User: What surface of the target does this antibody Fv cover?

Advisor: It covers the strands and adjoining loops of a PepSY-like domain-containing protein from Vaginella massiliensis, a surface rich in glutamate and lysine. All structures and binding effects here are computed, not measured.

User: Here is the target: MKLKNAILGFAIMLGANAFAQKTTVATSELPESARTFIVNNFGKNKIAHATKESKMGRLKEYKVYLNNGTKIEFDANGNWEEIDAKQKAVPNKIIPQKIVNHVKKAFPRAKIVKIERDRKGFDVELSNGLDLKFNPQADFLRIED

And the starting design: VH: QVQLQHSGGGLEQPGGSLRISCAASGFAVSSRDMSWVRQAPGKGLQWVSTIRSSRGRTHYADSVRGRFTVSRDTSKNMVYLQMNSLRVEDTALYYCVKVTSIGYFWGQGTLVTVSS VL: DIQMTQSPATLSVSPGETVTLSCRASQSILRYAAWYRHKAGQAPMILVSGLSGRQSGAPARFSGSGYGTEFTLTITSLQSEDFAVYYCLQDFDDHWTFGQGTKVEVK

Structure prediction before any mutation:
Amino acid sequence: MKLKNAILGFAIMLGANAFAQKTTVATSELPESARTFIVNNFGKNKIAHATKESKMGRLKEYKVYLNNGTKIEFDANGNWEEIDAKQKAVPNKIIPQKIVNHVKKAFPRAKIVKIERDRKGFDVELSNGLDLKFNPQADFLRIED
Amino acid sequence: QVQLQHSGGGLEQPGGSLRISCAASGFAVSSRDMSWVRQAPGKGLQWVSTIRSSRGRTHYADSVRGRFTVSRDTSKNMVYLQMNSLRVEDTALYYCVKVTSIGYFWGQGTLVTVSS
Amino acid sequence: DIQMTQSPATLSVSPGETVTLSCRASQSILRYAAWYRHKAGQAPMILVSGLSGRQSGAPARFSGSGYGTEFTLTITSLQSEDFAVYYCLQDFDDHWTFGQGTKVEVK
């Protein structure tokens, strides 16, 4: 009985230690830059929950889920890397204007529902299912899909 | 037309290794999140792993973390699941799933059997 | 992880009947539940989702509803191909979780 409880408790701790690469965080534990970004761009939406993810003890990212279904991923410093608005439009002020203009011209009935960025540029997903690639200067490269 | 062709399933012993594959056509695997989902005999569906689109970040269910590795080869348009330290409970039909804003697309699956 | 709990486990009904399947999430997932039909020997077929609504090609007799933690799938006028196992799924976060399934079988 005690060994089975210890094994269950140990498995829970191992699960939590395996999830030490992913743990729940309170809003106050998010970087101030991430909290400010959310307020400035999603102000009326409350944080539903947030997690942090580490690999080999190093913090890699924060994930924030808003009450409107939007997921925002931030790097360890609180800079956004991905915004997934599900079926809603990503607010245009977050998106480089060249990307907004390209999508409006080429796909006037589609919305930008997801945007990712890194050193190689931007990946943009539209509500019609297309995935568009842009370089770091926000010049259009290609459609993938 | 989207197609997801599975290969690499088979019989292995506990502790063994196996790589299963999913060949995609009609879309680039780098443009979409790709997931592995499995179903053990007589059981429900279980999510196994996801490889995210542009940055290739990976996520794993607890039951496979540290033993399985999802990867992709964009030049061959393939998604892989490398399964190490196999256990009897890994016996299942494994499905590759394309994830998009307009739907989820499943292949036919490949059977992995782990028994001594 | 977000737990998805389906009820009933098994439902015995006749062709032509209308049925409602239930799914409960352990926390709010807004509208982001999906429903699959799975027949033995076939790939699971998505029917409805909060992400995209009814899947193209899914019969109109399937409708989903729900918000927050409570979700339903309604099947009107059951057909012979509808005797299968149905799963709910949350796709709200990155760690998908499925319900345990509801088997719909002929009475």
């Amino acid at each position: 009985m005690k060994l089975k409880n210890a094994i269950l408790g140990f498995a829970i701790m191992l699960g939590a230690n395996a999830f030490a690469q992913k743990t729940t965080v309170a809003t106050s534990e998010l970087p101030e830059s991430a909290r400010t970004f959310i307020v400035n761009n999603f102000g009326k939406n409350k944080i539903a929950h947030a997690t942090k993810e580490s690999k080999m003890g190093r913090l890699k990212e924060y994930k924030v889920y808003l009450n409107n279904g939007t997921k925002i991923e931030f790097d360890a410093n609180g800079n956004w890397e991905e915004i997934d608005a599900k079926q809603k439009a990503v607010p245009n002020k977050i998106i480089p204007q060249k990307i907004v203009n390209h999508v409006k011209k080429a796909f006037p009935r589609a919305k930008i529902v997801k945007i990712e960025r890194d050193r190689k540029g931007f990946d943009v997903e539209l509500s019609n299912g297309l995935d568009l690639k842009f370089n770091p200067q926000a010049d259009f490269l290609r459609i993938e899909d | 037309q989207v197609q997801l062709q599975h290969s690499g399933g088979g019989l292995e012993q506990p502790g063994g290794s196996l790589r299963i594959s999913c060949a995609a056509s009609g879309f680039a695997v780098s443009s979409r999140d790709m997931s592995w989902v499995r179903q053990a005999p007589g059981k429900g569906l279980q999510w196994v792993s996801t490889i995210r689109s542009s940055r290739g970040r990976t996520h794993y269910a607890d039951s496979v973390r540290g033993r399985f590795t999802v990867s992709r080869d964009t030049s061959k348009n393939m998604v892989y699941l490398q399964m190490n330290s196999l256990r009897v409970e890994d016996t299942a039909l494994y499905y590759c799933v394309k994830v998009t804003s307009i739907g989820y697309f499943w292949g036919q699956g490949t059977l992995v059997t782990v028994s001594s | 992880d977000i737990q998805m709990t389906q009820s009933p486990a098994t439902l015995s009904v006749s062709p032509g009947e209308t049925v409602t399947l239930s799914c409960r999430a352990s926390q709010s997932i807004l509208r982001y539940a999906a429903w699959y039909r799975h027949k033995a020997g076939q790939a699971p077929m998505i029917l409805v989702s909060g992400l995209s609504g009814r899947q193209s090609g899914a019969p109109a007799r399937f409708s989903g509803s729900g918000y927050g933690t409570e979700f339903t799938l309604t099947i009107t006028s059951l057909q012979s191909e509808d005797f299968a196992v149905y799963y709910c799924l949350q796709d709200f976060d990155d760690h998908w979780t499925f319900g345990q399934g509801t088997k719909v079988e002929v009475k």

I number each chain sequentially, marking binder residues HC (heavy) or LC (light) and leaving target residues unmarked.

The first mutant is HC A28S/HC I102N/LC H95P. The old residues only graze E144, S127–G129 and K22, respectively. Is the interaction likely to be reinforced?

Advisor: No, likely undermined. No reliable binding pose emerges, and with three mutations together, none can be singled out.

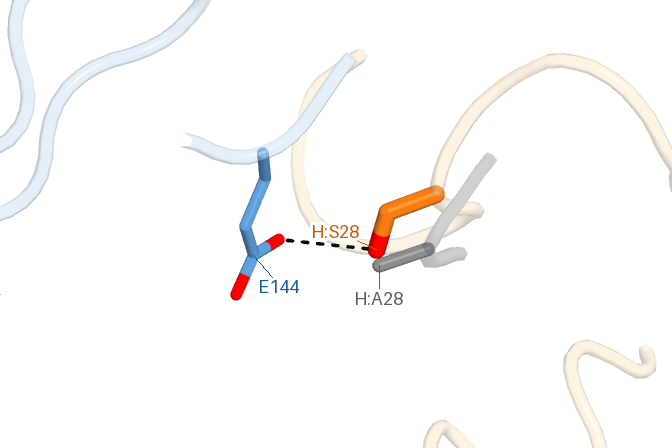
HC A28S near E144, with the old side chain gray, the new one orange and target residues blue. Each close-up shows one of several predicted models, with close polar atoms joined by dashes; a bond that most other predictions lack is treated as absent in the text.

User: Is LC H95P alone, replacing that histidine beside K22, likely to make the binder stickier?

Advisor: No, likely less sticky. The pose is again uncertain, so proline could account for the previous result. Its rigid backbone may distort LC CDR3.

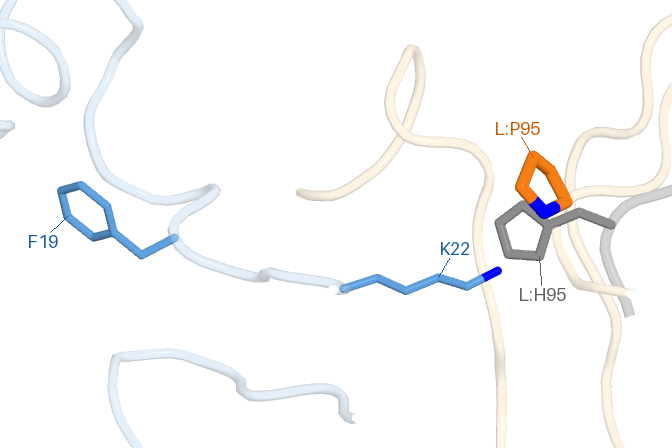
LC H95P with target F19 and K22.

User: LC F92 packs against H49 and Y65, and its backbone hydrogen-bonds to K86. Should I prioritize LC F92V?

Advisor: No, predicted binding falls, with no dependable pose. Short, beta-branched valine may fail to reach across this patch.

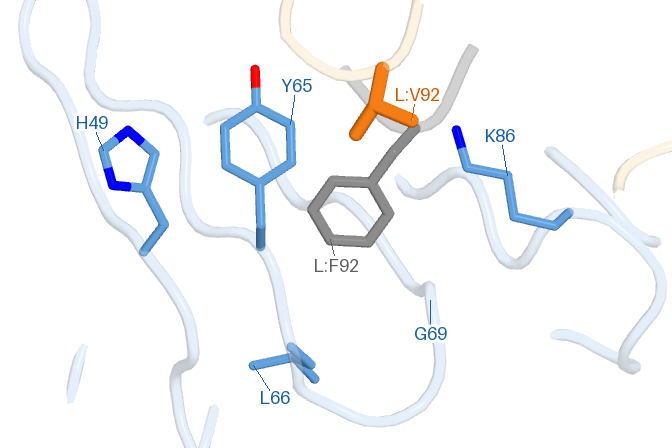
LC F92V with target H49, Y65 and K86.

User: HC S54 hydrogen-bonds to E116 and D123. Is HC S54G expected to increase affinity?

Advisor: No, a decrease is expected, and the binder's placement becomes doubtful. Glycine has no hydroxyl for those carboxylates and may also loosen the loop.

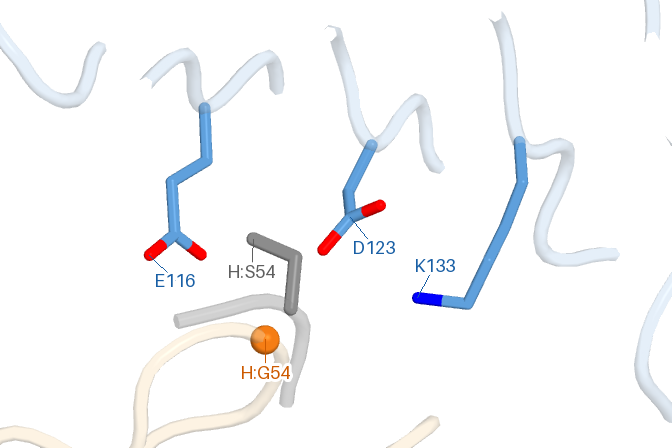
HC S54G with target E116, D123 and K133.

User: HC R32 forms salt bridges with E125 and D145, HC S101 hydrogen-bonds to Q87, E125 and L126, and LC L51 rests on K86 and Q87. Is HC R32I/HC S101D/LC L51T predicted to be better, worse or the same?

Advisor: Worse, without a credible pose. Removing a positive charge and adding a negative one near E125 looks unfavorable, though no mutation is isolated. The starting design remains the running best.

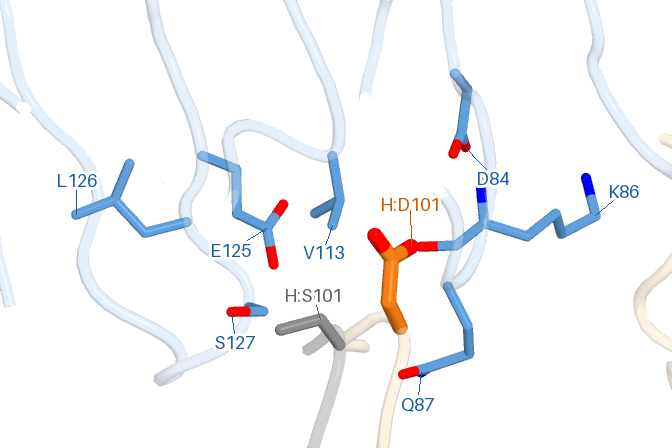
HC S101D overlaid on the earlier pose, with target D84, Q87 and E125.

User: LC D94 pairs with K63 and K71 but sits near the like-charged E73. Is LC D94Y likely to reinforce the interaction?

Advisor: No, it is likely left about as is, so the mutation is set aside. The pose shifts, and tyrosine only brushes K63, E73 and E82. Relieved repulsion and a new salt bridge from HC R52 to E61 may offset the lost pairs.

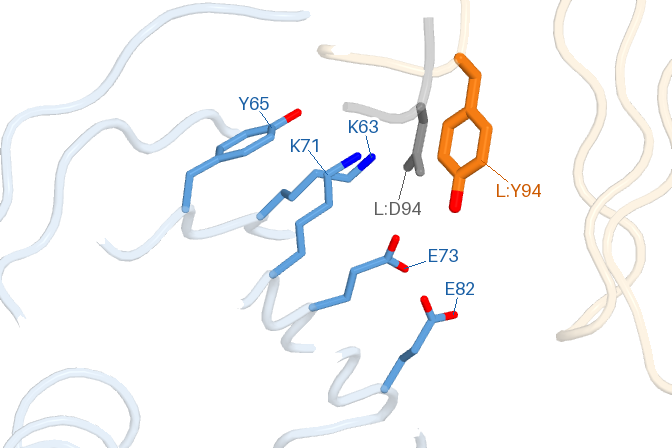
LC D94Y with target K63, K71, E73 and E82.

User: HC R52 bridges E73 and E82, close to K63, K71 and K114. Is HC R52K likely to be stickier?

Advisor: No, likely less sticky, with no well-defined pose. Charge alone seems insufficient. Arginine's broad guanidinium group may span two carboxylates better than lysine's single amine.

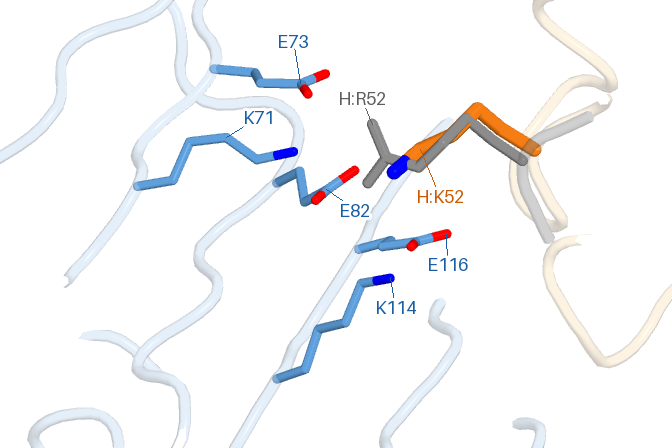
HC R52K with target K71, E73, E82 and K114.

User: Should I prioritize HC A28S/HC I102N/LC L51F? The HC positions skim E144 and S127–G129, while LC L51 lies against K86 and Q87.

Advisor: Yes, predicted binding rises sharply, making this the running best. In a shifted pose, HC S28 packs against E144, HC N102 hydrogen-bonds to Q87, and LC F51 covers G69 and K86. HC R32 also gains a salt bridge to D131. A flat ring plausibly suits exposed glycine backbone and a lysine's hydrocarbon stem, but credit belongs to the trio.

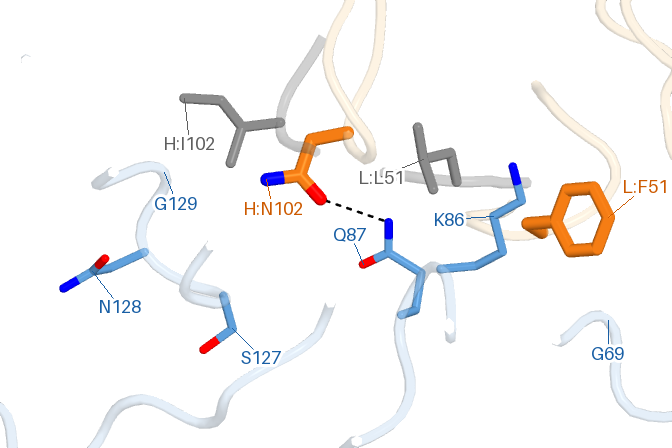
LC L51F and HC I102N with target G69, K86, Q87 and S127–G129.

User: LC Y32 now packs against Y65 and K86 and hydrogen-bonds to the G69 backbone. Is LC Y32F expected to increase affinity?

Advisor: No, a large decrease is expected. The ring still meets G69 and K86, but the hydrogen bond disappears, as does one from HC S101 to Q87. Only a hydroxyl is removed, suggesting that it anchors this region.

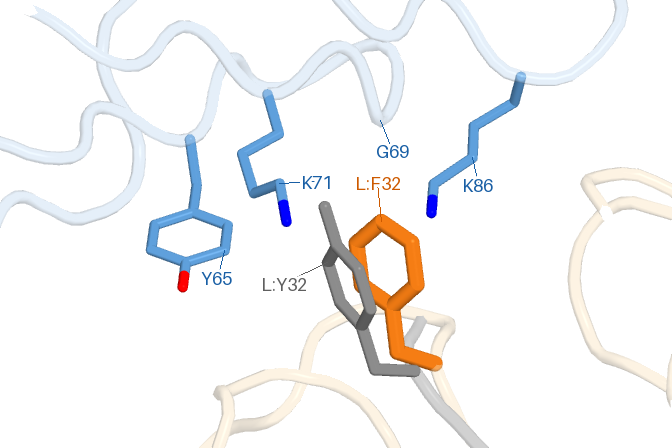
LC Y32F with target Y65, G69 and K86.

User: HC T100 makes no lasting target contact. How is HC T100S predicted to compare with the running best?

Advisor: Better, so it is carried forward. Serine makes no steady contact either, and the bond from HC N102 to Q87 is lost. The contacts do not explain the gain.

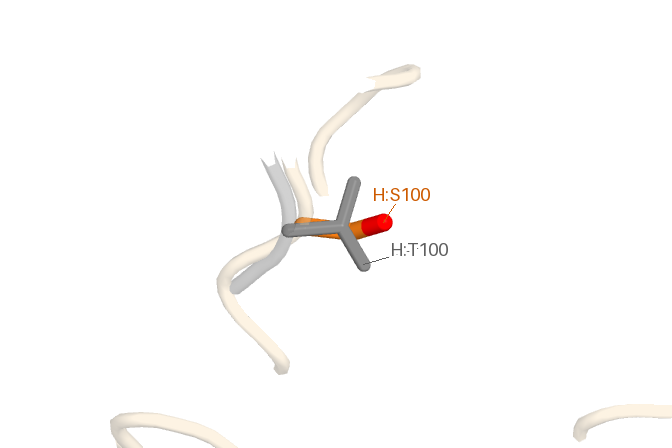
HC T100S, with no target residue close enough to draw.

User: HC G26 lies at the fringe, just reaching D145. Is HC G26A likely to reinforce the interaction?

Advisor: No, it is likely left much as is. Alanine is equally peripheral, so its methyl probably has little to engage. Glycine stays.

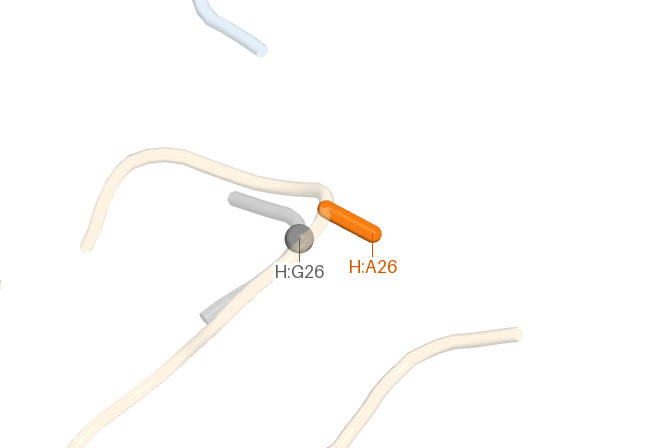
HC G26A, with no target residue within drawing range.

User: LC F92 still rests on H49 and Y65, its backbone now bonded to Y65. Is LC F92L likely to be stickier?

Advisor: No, likely about unchanged, so phenylalanine stays. Leucine keeps both Y65 contacts and loses H49, while LC D93 gains packing on K22 and a salt bridge to K63. Given valine's result in the starting design, reach may matter more than aromaticity.

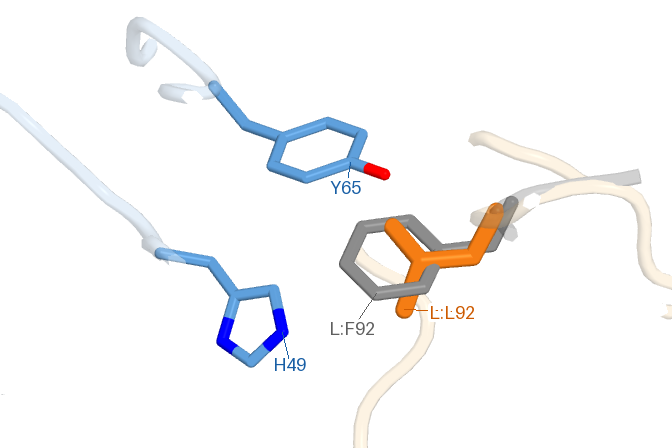
LC F92L with target H49 and Y65.

User: Should I prioritize LC Y32P, replacing the tyrosine that contacts Y65, G69 and K86?

Advisor: No, predicted binding falls steeply, and no trustworthy pose remains. Proline supplies neither aromatic surface nor hydroxyl, and it may bend LC CDR1.

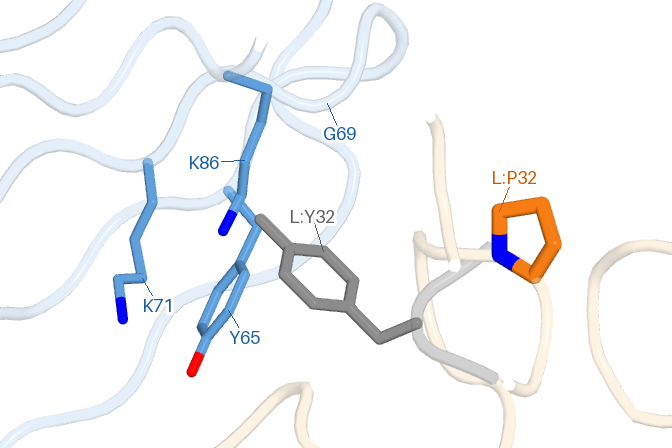
LC Y32P overlaid on the earlier pose, with target Y65, G69 and K86.

User: LC L30 nestles against A48 and Y65. Is LC L30W expected to increase affinity?

Advisor: No, a large decrease is expected, with the pose unresolved. The indole is probably too bulky for the space beside these residues.

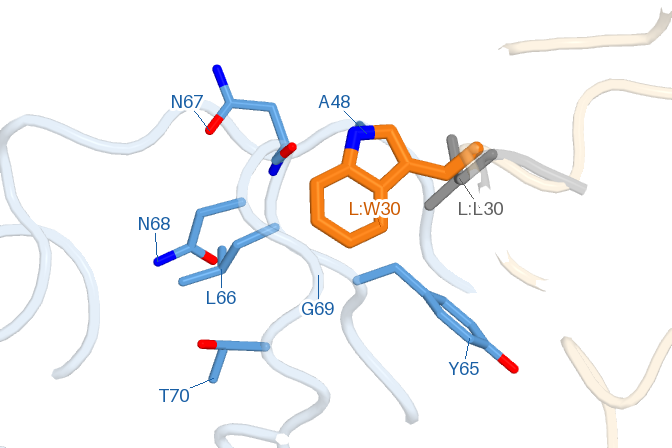
LC L30W overlaid on the earlier pose, with target A48 and Y65–T70.

User: LC A33 has no consistent contact with the target. Is LC A33F predicted to be better, worse or the same?

Advisor: Better, and it joins the running best. Phenylalanine makes no steady contact itself, but neighboring LC Y32 now packs against G69. LC Y67 and HC R55 gain hydrogen bonds to the backbones of N67 and R117, respectively, while LC F92 loses its bond to Y65. The larger side chain may reposition the loops from behind.

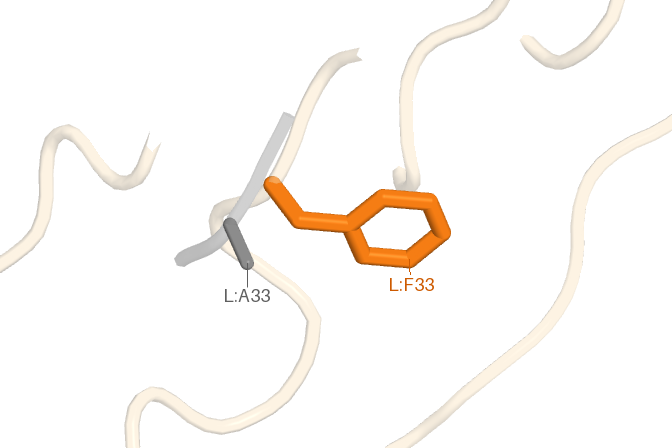
LC A33F, with no target residue near enough to show.

User: HC S53 hydrogen-bonds to E116. Is HC S53Q likely to reinforce the interaction?

Advisor: No, it is likely left about as is, so serine stays. Glutamine bonds to K114 and D131 instead, and LC S52 gains a bond to Q87, but HC R32 loses its salt bridges to E125 and D131. The gains and losses seem to cancel.

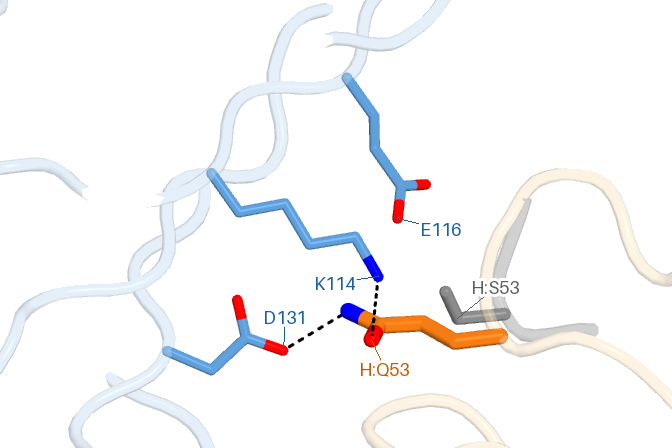
HC S53Q with target K114, E116 and D131.

User: LC Y32 packs against Y65, G69 and K86, still bonded to the G69 backbone. Is LC Y32W likely to be stickier?

Advisor: No, likely far less sticky. Tryptophan packs against all three but loses the hydrogen bond, and the contacts of LC Y67 with N67 and HC R55 with R117 also vanish. As with phenylalanine, a ring apparently cannot replace the hydroxyl.

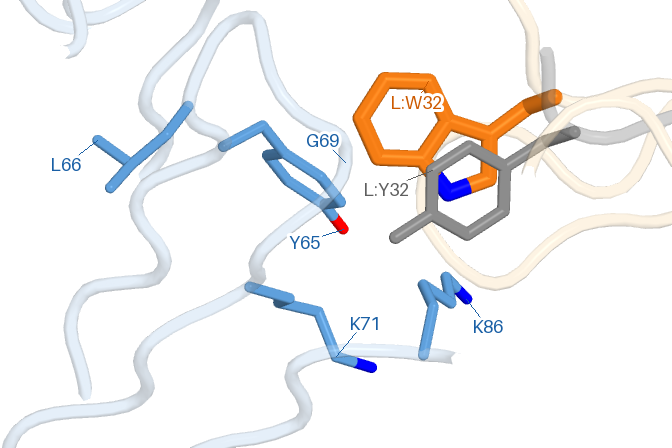
LC Y32W with target Y65, G69 and K86.

User: Which design is best overall?

Advisor: The one carrying HC A28S/HC T100S/HC I102N/LC A33F/LC L51F. It has a confidently modelled interface and is predicted to bind far better than the starting design.

Its sequence is: VH: QVQLQHSGGGLEQPGGSLRISCAASGFSVSSRDMSWVRQAPGKGLQWVSTIRSSRGRTHYADSVRGRFTVSRDTSKNMVYLQMNSLRVEDTALYYCVKVSSNGYFWGQGTLVTVSS VL: DIQMTQSPATLSVSPGETVTLSCRASQSILRYFAWYRHKAGQAPMILVSGFSGRQSGAPARFSGSGYGTEFTLTITSLQSEDFAVYYCLQDFDDHWTFGQGTKVEVK

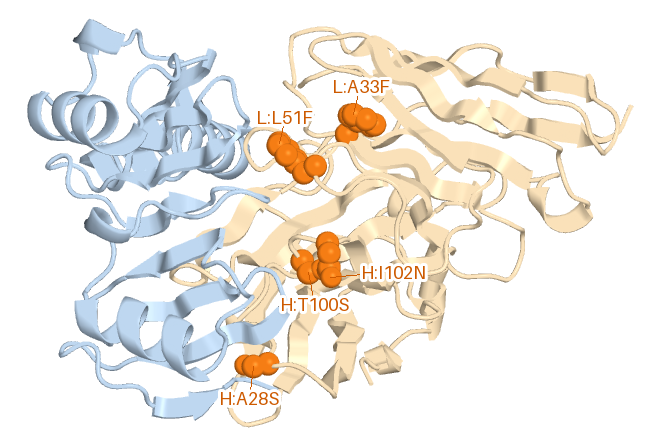
The final complex, with the target pale blue, the binder pale orange and mutated side chains as orange spheres.

User: What does this target want from a binder?

Advisor: The predictions favor arginines facing its acidic residues: HC R32 at E125 and D131, HC R52 at E73 and E82, and HC R55 and HC R57 around E81. Of these, only HC R52 is tested alone. Small hydroxyl side chains fit nearby, with HC S101 at E125 and HC S53 at E116, although glutamine is tolerated at the latter.

Around Y65, G69 and K86, they favor tyrosine at LC 32, leucine over tryptophan at LC 30, and phenylalanine or leucine at LC 92. LC F51 fits here too, though its benefit is inseparable from HC S28 and HC N102. HC S100 and LC F33 appear to help indirectly.

They disfavor lysine at HC 52, glycine at HC 54, valine at LC 92, proline at LC 95, and every tested replacement of LC Y32.